The target is a DUF3253 domain-containing protein from Pyrenophora.

Target sequence: MFLSNYFALPRRLGALASGDWLYAMALDDAQREVILRHADRLLSTRAWPKTICPSEIARALSRQELETLDASEWRDTMDAIRELVWEKRAAGEVEVMQKGQLVEAESLEHVRGPIRVRNIKK

Starting antibody Fv, with the heavy (HC) and light (LC) chains each numbered sequentially: VH: EVQLEQSGAELMKPGASVKISCKATGYIFKNLFIEWIKQRPGHSLEWIGEIYPIRRIAYYNEKVKGKVTFTADASSNTAYMQLSSLTSEDSAVYYCARYGDKGSYWGQGTTLTVSS VL: DIELTQSPATLSVTPGDSVSLSCRASQSVNSNLHWYQQKSHESPRLLIKYATQSISGIPSRFSGSGSGTDFTLSINSVETEDFGVYFCQQTRDYPFTFGGGTKLDIK

The two are predicted to dock like this:
């Protein structure tokens, strides 16, 4: 299986076709911390059952944080943010929704279109 | 709904250390960013930093590097701020606060007086 | 650090007057600007969040406007209970910073 983007080692074609990868999408600990800090703040302050858009996380990034993420502007961070949101879903921390319904897909690569996110009900 | 109750006033000598507590009631403590704010007499408010207990991580104003340490005890719903090597510049009222969808909640303040 | 400059430092008014308090940021804070009131010997109280958003329990005579670098807190028909110090705070970037405050005094 290819393209489970961050724990089922994604496939990209090349010399490592077995393990695959495009490690340009891999975040180090400092980069993850930047995204998680903003995600945690937005989610913890958004009253259930309201949701956030992943772009709210991206737009909260400062210029210094964008540099840490190797991004020229906030839109460049959207793929990484969607991956971390999906990771939080897999950990049972958040719900991912589309058009008011929970997303049932097993992997992010099968999710099309905008998503909404909220903390699991307290 | 949420209340933040801080420990009482402290009178300390220069060079000592002090630990101020902030106990949260009425909400799940570990899902809160707890803010710490300093206010010296006649001065504005100064953000010291914040702690997010669920990930056990703290963020500090660089101006307090080496002076302040945040900790939290999720079992008692209490956040702590320790100030070390106290000087007269540390004399102030210290607030803990949290920010939420419905507004902000502030502790009552803890007055610290550092004098010889 | 993002500096917030509040003006005027002191504003003396008669109850019933309408006033505007200014907060100017040294760089854009988008709408991540909040207004607080602090009365003598009390903790600050949030009046307006995210530049313009009202807070439940805060009188409607308080309103906020602005975005980016220039922000205004307006108080329509000041009441005696409104006297105190008003602070702006930005939460766009670390360290979160406060303005120096505007003291609202009775004339």
């Amino acid at each position: 299986m290819f393209l489970s983007n961050y724990f089922a080692l994604p496939r990209r074609l090349g010399a490592l076709a077995s393990g695959d990868w495009l490690y340009a999408m891999a975040l180090d600990d400092a980069q993850r911390e930047v995204i998680l800090r903003h995600a945690d703040r937005l989610l913890s302050t958004r009253a259930w059952p309201k949701t956030i858009c992943p772009s709210e996380i991206a737009r909260a990034l400062s210029r210094q944080e964008l540099e840490t993420l190797d991004a020229s502007e906030w839109r460049d961070t959207m793929d990484a943010i969607r991956e971390l949101v999906w990771e939080k879903r897999a950990a049972g921390e958040v719900e991912v929704m589309q058009k008011g319904q929970l997303v049932e897909a097993e992997s992010l690569e099968h999710v099309r279109g905008p998503i909404r996110v909220r903390n699991i009900k307290k | 709904e949420v209340q933040l109750e801080q420990s009482g006033a402290e009178l300390m000598k220069p060079g000592a250390s002090v630990k101020i507590s902030c106990k949260a009631t009425g909400y799940i403590f570990k899902n809160l960013f707890i803010e710490w704010i300093k206010q010296r007499p006649g001065h504005s408010l100064e953000w010291i930093g914040e702690i997010y207990p669920i990930r056990r991580i703290a963020y500090y104003n660089e101006k307090v590097k080496g002076k302040v340490t945040f900790t939290a005890d999720a079992s008692s719903n209490t956040a702590y701020m320790q100030l070390s090597s106290l000087t007269s510049e540390d004399s102030a009222v210290y607030y803990c606060a949290r920010y939420g969808d419905k507004g902000s909640y502030w502790g009552q303040g803890t007055t610290l007086t550092v004098s010889s | 650090d993002i500096e917030l400059t509040q003006s005027p430092a002191t504003l003396s008014v008669t109850p019933g007057d309408s006033v505007s308090l200014s907060c100017r940021a040294s760089q854009s804070v988008n709408s991540n600007l909040h207004w607080y009131q602090q009365k003598s010997h009390e903790s600050p109280r949030l009046l307006i969040k995210y530049a313009t958003q009202s807070i439940s329990g805060i009188p409607s005579r308080f309103s906020g406007s602005g975005s980016g670098t220039d922000f205004t807190l307006s108080i329509n028909s000041v009441e005696t209970e409104d006297f105190g110090v008003y602070f702006c705070q930005q939460t766009r970037d670390y360290p979160f910073t406060f303005g120096g405050g505007t003291k609202l005094d009775i004339k």

All structures here are modeled, and every effect on binding is a prediction rather than a measurement.

## Variant 1

Does the LC Y94M variant lose or gain affinity relative to the starting design, our first template? Neither, by prediction. The tyrosine lies against target R37 and hydrogen-bonds to target R41. Methionine keeps the packing but has no hydroxyl for the bond. Elsewhere, HC R55 loses its salt bridge to target E33, while HC D101 gains a hydrogen bond to the backbone of target A47. These changes may offset one another, and the template stays.

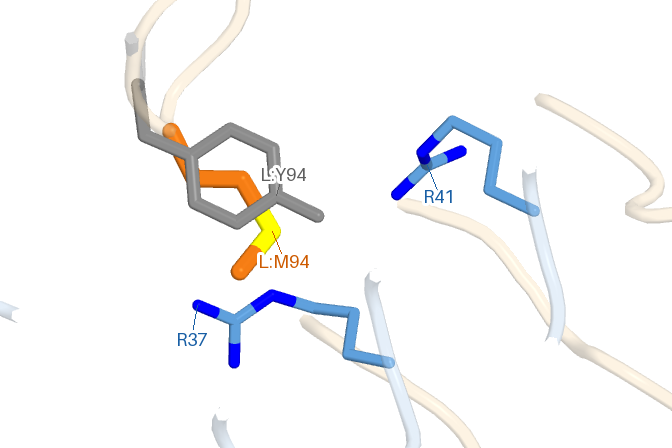
LC Y94M near target R37 and R41, with the old side chain gray, the new one orange and the target residues blue. Here and below, any dashes link polar atoms that lie close in one sampled model; some don't hold up in repeat predictions, and the text doesn't count them.

## Variant 2

Would the antibody bind better or worse after HC R55N and LC D93Y? Far worse, according to the model. HC R55 forms salt bridges with target E33 and D40 and rests against L36 and D40, whereas LC D93 only grazes target S62. The variant cannot be placed reliably, so its contacts are unknown. Removing a long, positive side chain from an acidic patch is a plausible cause, but the bulky new tyrosine could also contribute. Neither edit is kept.

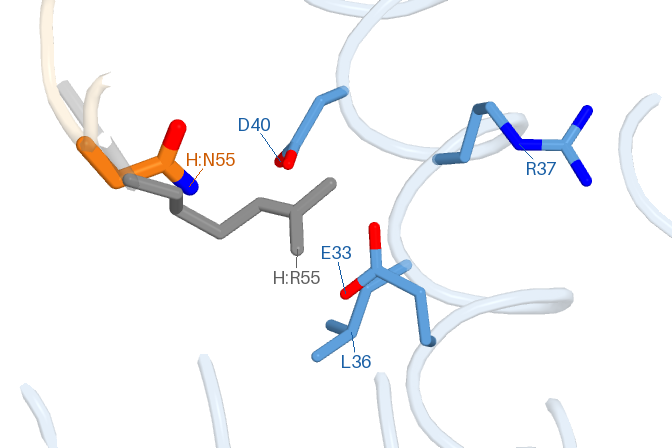
HC R55N laid onto the template's pose, with target E33, L36, R37 and D40.

## Variant 3

Could HC Y27I boost binding to the target? No, predicted binding stays level. This tyrosine in CDR-H1 only brushes target S44, and isoleucine finds no lasting contact. There seems to be little to lose here, and the template keeps its tyrosine.

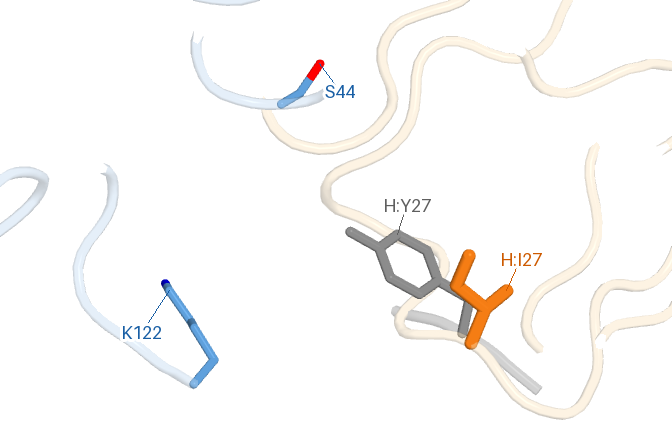
HC Y27I with target S44 and K122.

## Variant 4

Is binding gained or reduced with HC F33Y, HC Y59T, HC D101G and LC D93N? Sharply reduced, in the prediction. In the template, HC F33 sits against target D40 and R41, and HC Y59 hydrogen-bonds to target E33 while leaning on R37. HC D101 engages target T45, A47 and K50, and LC D93 is peripheral.

No dependable pose emerges for the variant. Threonine may lack the reach of tyrosine, and glycine removes a charge and may loosen CDR-H3, but the blame cannot be divided among the edits. All are dropped.

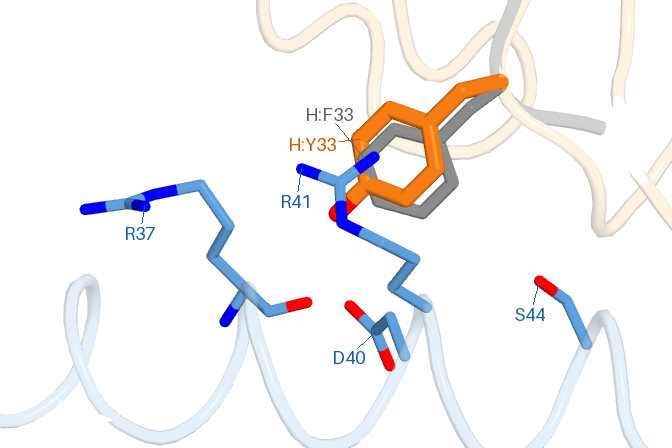
HC F33Y laid onto the template's pose, with target R37, D40, R41 and S44.

## Variant 5

Should HC G100N go into the affinity-maturation round? Yes; it is predicted to boost binding. Glycine, with no side chain, hardly reaches target T45, while asparagine settles against it. Next door, HC D101 gains a hydrogen bond to the backbone of target A47. A modest polar side chain probably fills space beside the threonine and may steady CDR-H3. This variant becomes the template.

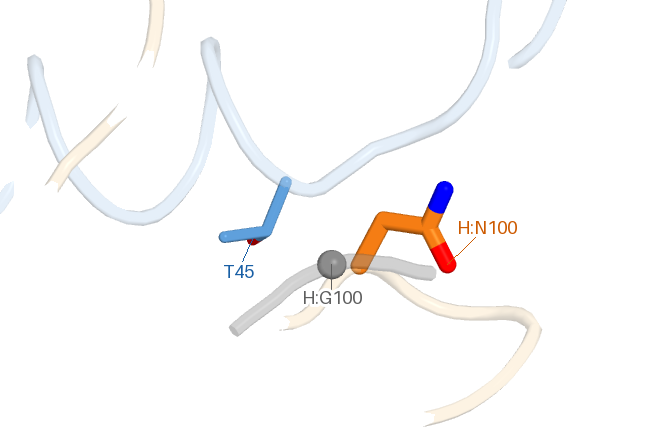
HC G100N beside target T45.

## Variant 6

How is binding affected by HC D101L? Very negatively, the model suggests. The aspartate pairs its backbone with that of target T45, lies against R46 and A47, hydrogen-bonds to the A47 backbone and forms a salt bridge with target K50. With leucine, the model finds no convincing arrangement. Leucine is roughly the same shape, but its side chain offers neither charge nor hydrogen bonds, so this single edit suggests that polar chemistry matters here. The aspartate stays.

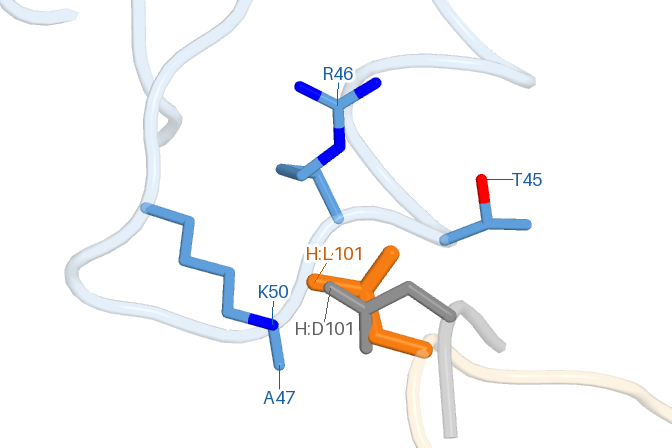
HC D101L laid onto the template's pose, with target T45, R46, A47 and K50.

## Variant 7

Does the variant with HC L32N and HC I54Q lose or gain affinity relative to the template? It gains a great deal of predicted affinity. Neither of the old hydrophobic residues holds a steady contact with the target. Now HC N32 lightly touches target S44, and HC Q54 rests against target E93. Nearby, HC I28 reaches target K121, and HC N31 meets target N119 and hydrogen-bonds to the I120 backbone, although LC R92 loses its bond to the backbone of target L61.

Amides plausibly suit this polar surface better than hydrocarbon side chains do, though neither edit can be credited alone. Both enter the template.

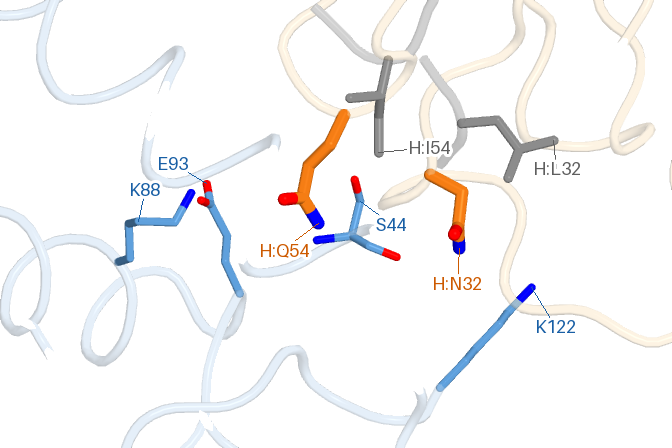
HC I54Q and HC L32N with target S44, K88, E93 and K122.

## Variant 8

Would the antibody bind better or worse after LC F96W? Neither; binding is expected to be similar. Both rings lie against target R41, and aromatic faces generally suit arginine. HC E50 gains a salt bridge to target R37 and HC D101 adds packing against target T45, while HC R55 loses touch with target L36. The larger ring appears tolerated without clear benefit, so the template is unchanged.

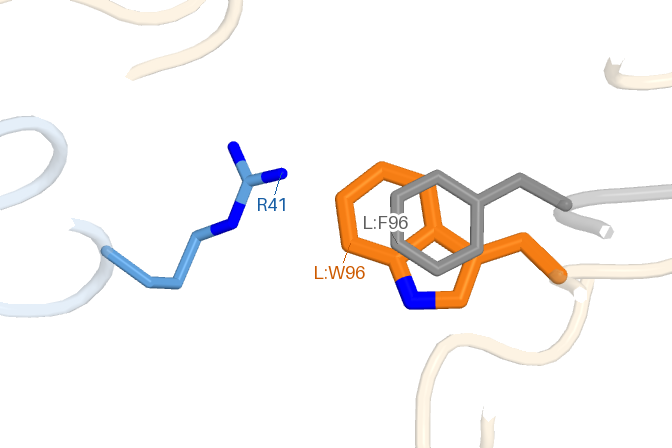
LC F96W beside target R41.

## Variant 9

Could HC F29Y strengthen the hold on the target? No, it is predicted to reduce binding greatly. The phenylalanine has no stable target contact, whereas tyrosine presses against target S44 and N119, and the pose shifts. HC I28 leaves target K121, and HC N31 trades its contacts with target N119 and I120 for packing and a hydrogen bond at D40. HC K30 also comes close to target K122, bringing positive charges together. That repulsion, along with the rearrangement, may outweigh the new packing. The template stays as it is.

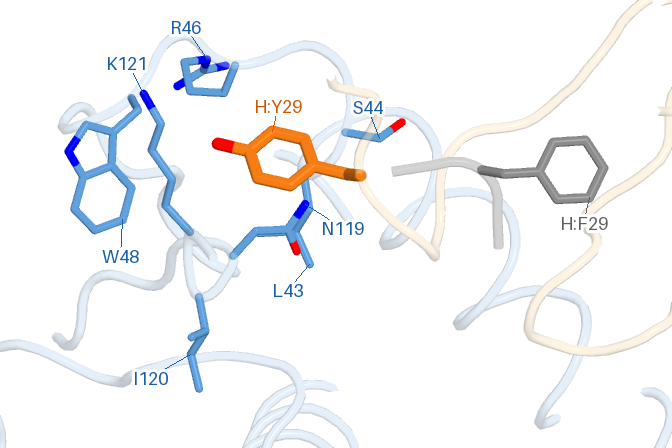
HC F29Y with the template laid onto the variant's pose, near target S44, N119, I120 and K121.

## Variant 10

Is binding gained or reduced with HC F33P and HC D101M? Predicted binding is heavily reduced. Proline removes the ring that covers target D40 and R41, and it constrains the backbone. Methionine removes the carboxylate that pairs with target K50. The modeled complex is too uncertain to show new contacts. The result echoes HC D101L, but the proline's share is unknown, and both edits are discarded.

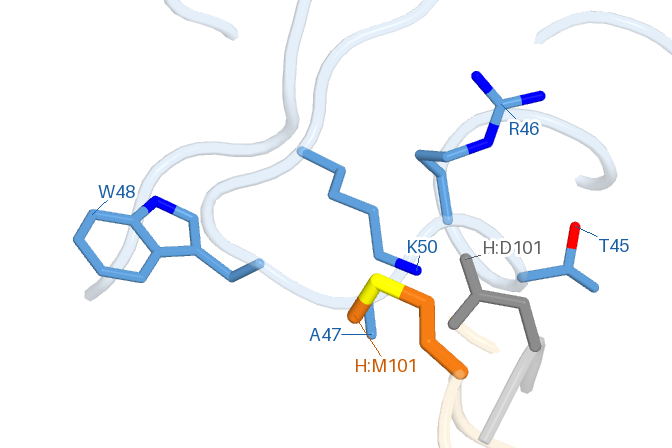
HC D101M laid onto the template's pose, with target T45, R46, A47, W48 and K50.

## Variant 11

Should HC N31H, HC E50Y, HC R55Y and LC F96E go into the affinity-maturation round? No; together they are predicted to undermine binding severely. In the template, HC N31 holds target N119 and I120, HC E50 forms a salt bridge with target R41, HC R55 pairs with target E33 and D40, and LC F96 flanks target R41.

The edits replace complementary charges with bulky rings and swap an aromatic partner of that arginine for an acid. Any of this could hurt, but without a trustworthy pose the cause stays open. None is carried forward.

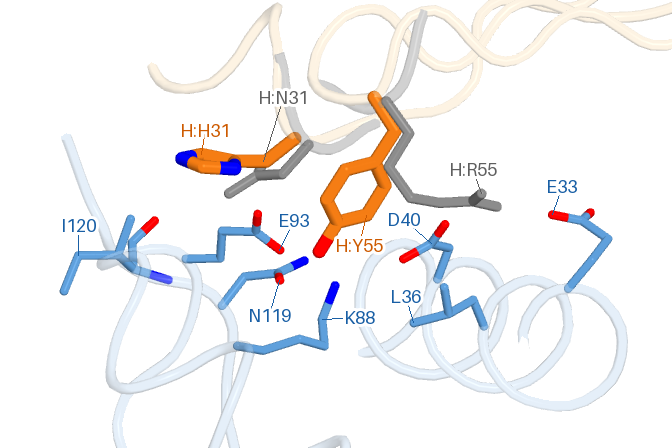
HC R55Y and HC N31H laid onto the template's pose, near target E33, L36, D40, N119 and I120.

## Variant 12

How is binding affected by HC F29Y, HC Y52N, HC R56G and LC F96W together? Positively, by prediction. HC Y29 again meets target S44 and N119. HC N52 hydrogen-bonds to target D40, where tyrosine only packs. Neither arginine nor glycine at HC 56 makes steady target contact, and LC W96 preserves the packing against target R41. HC Y27 now reaches target K122, HC N31 lies against target D40, and HC N32 hydrogen-bonds to target S44.

The template's packing against target K121 and its HC N31 bond to the target I120 backbone vanish, as does that residue's packing against N119. Variant 9 shares these losses, so they alone cannot explain its drop. Here, however, no close approach of HC K30 to target K122 appears. Since HC F29Y alone is harmful and LC F96W alone is neutral, the CDR-H2 edits may let the tyrosine settle favorably, though no variant isolates them. All four edits enter the template.

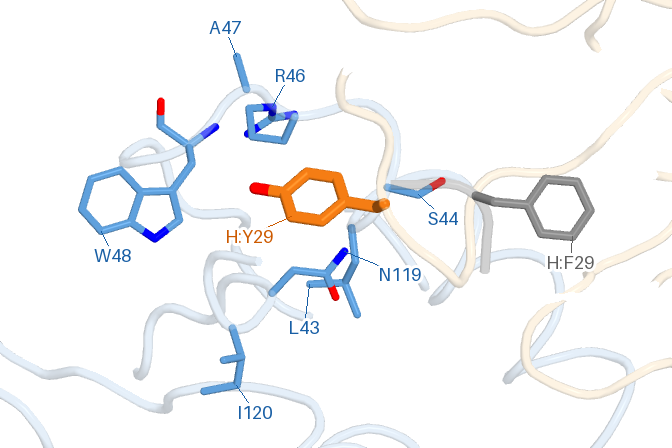
HC F29Y with the preceding template laid onto the variant's pose, near target L43, S44, W48 and N119.

## Variant 13

Does the variant with HC Y27F, HC F33Y, HC K102R and LC R92N lose or gain affinity? It loses a great deal of computed affinity. In the template, HC Y27 rests on target K122, HC F33 sits among target R37, D40 and R41, HC K102 skims target A47, and LC R92 hydrogen-bonds to the backbone of target A60 and L61.

The variant's placement is uncertain. An added hydroxyl might crowd HC 33, and asparagine at LC 92 may be too short to reach the backbone, but neither edit is tested alone. The template stands.

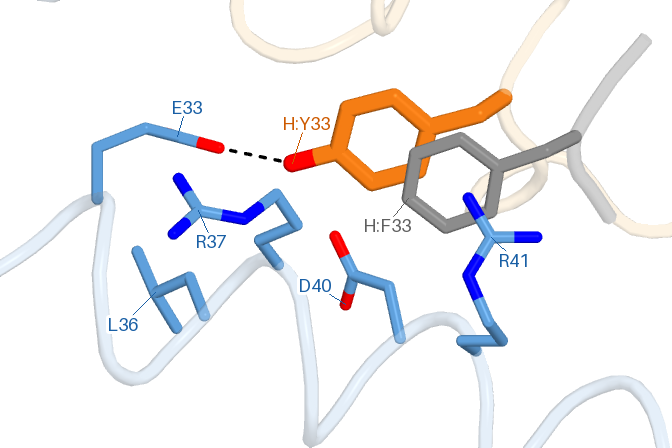
HC F33Y with target E33, L36, R37, D40 and R41.

## Variant 14

Would the antibody bind better or worse after HC Y99Q? Neither; modeled binding is about the same. Tyrosine makes glancing contact with target T45, and glutamine does so with R41, S44 and T45. Small gains elsewhere, including a bond from HC N32 to the backbone of target S44, may balance lost packing against target T45 and N119. The edit is not kept.

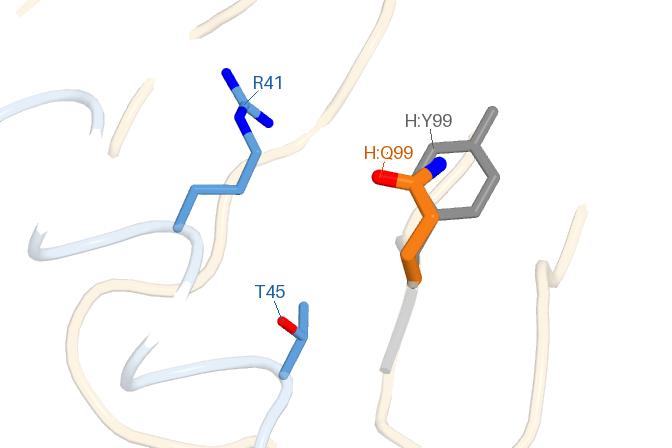
HC Y99Q with target R41 and T45.

## The resulting design

Variant 12 is the best overall and is predicted to bind far better than the start, with a confidently modeled interface. It carries HC F29Y, L32N, Y52N, I54Q, R56G and G100N, plus LC F96W.

Final sequence: VH: EVQLEQSGAELMKPGASVKISCKATGYIYKNNFIEWIKQRPGHSLEWIGEINPQRGIAYYNEKVKGKVTFTADASSNTAYMQLSSLTSEDSAVYYCARYNDKGSYWGQGTTLTVSS VL: DIELTQSPATLSVTPGDSVSLSCRASQSVNSNLHWYQQKSHESPRLLIKYATQSISGIPSRFSGSGSGTDFTLSINSVETEDFGVYFCQQTRDYPWTFGGGTKLDIK

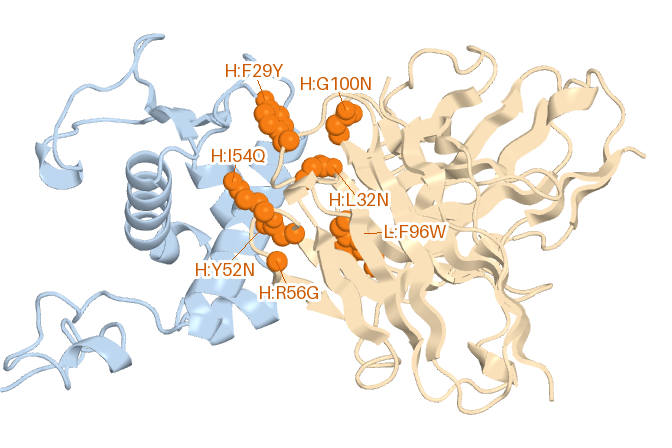
The whole final complex, with the target pale blue, the binder pale orange and the side chains that differ from the start as orange spheres.

## What this target wants

The predictions favor matching the charged target helix that carries E33, R37, D40 and R41. Acids at HC 35 and 50 meet its arginines, flanked by aromatics at HC 33, HC 59, LC 94 and LC 96. Methionine is tolerated at LC 94, and either phenylalanine or tryptophan serves at LC 96. The helix's acids are answered by HC R55 and by hydrogen-bond donors at HC 52 and 59.

Around target S44 to A47, the models favor compact polar residues: asparagine at HC 32 and 100, and especially aspartate at HC 101. Glutamine at HC 54 is favored in company with HC N32, while HC N31 bonds to target N119 and LC R92 reaches the backbone of target A60 and L61.

The predictions argue against a hydrophobic residue at HC 101, and against HC F29Y without accompanying edits. They also suggest caution in replacing HC F33 or HC R55, although that evidence comes only from combined edits.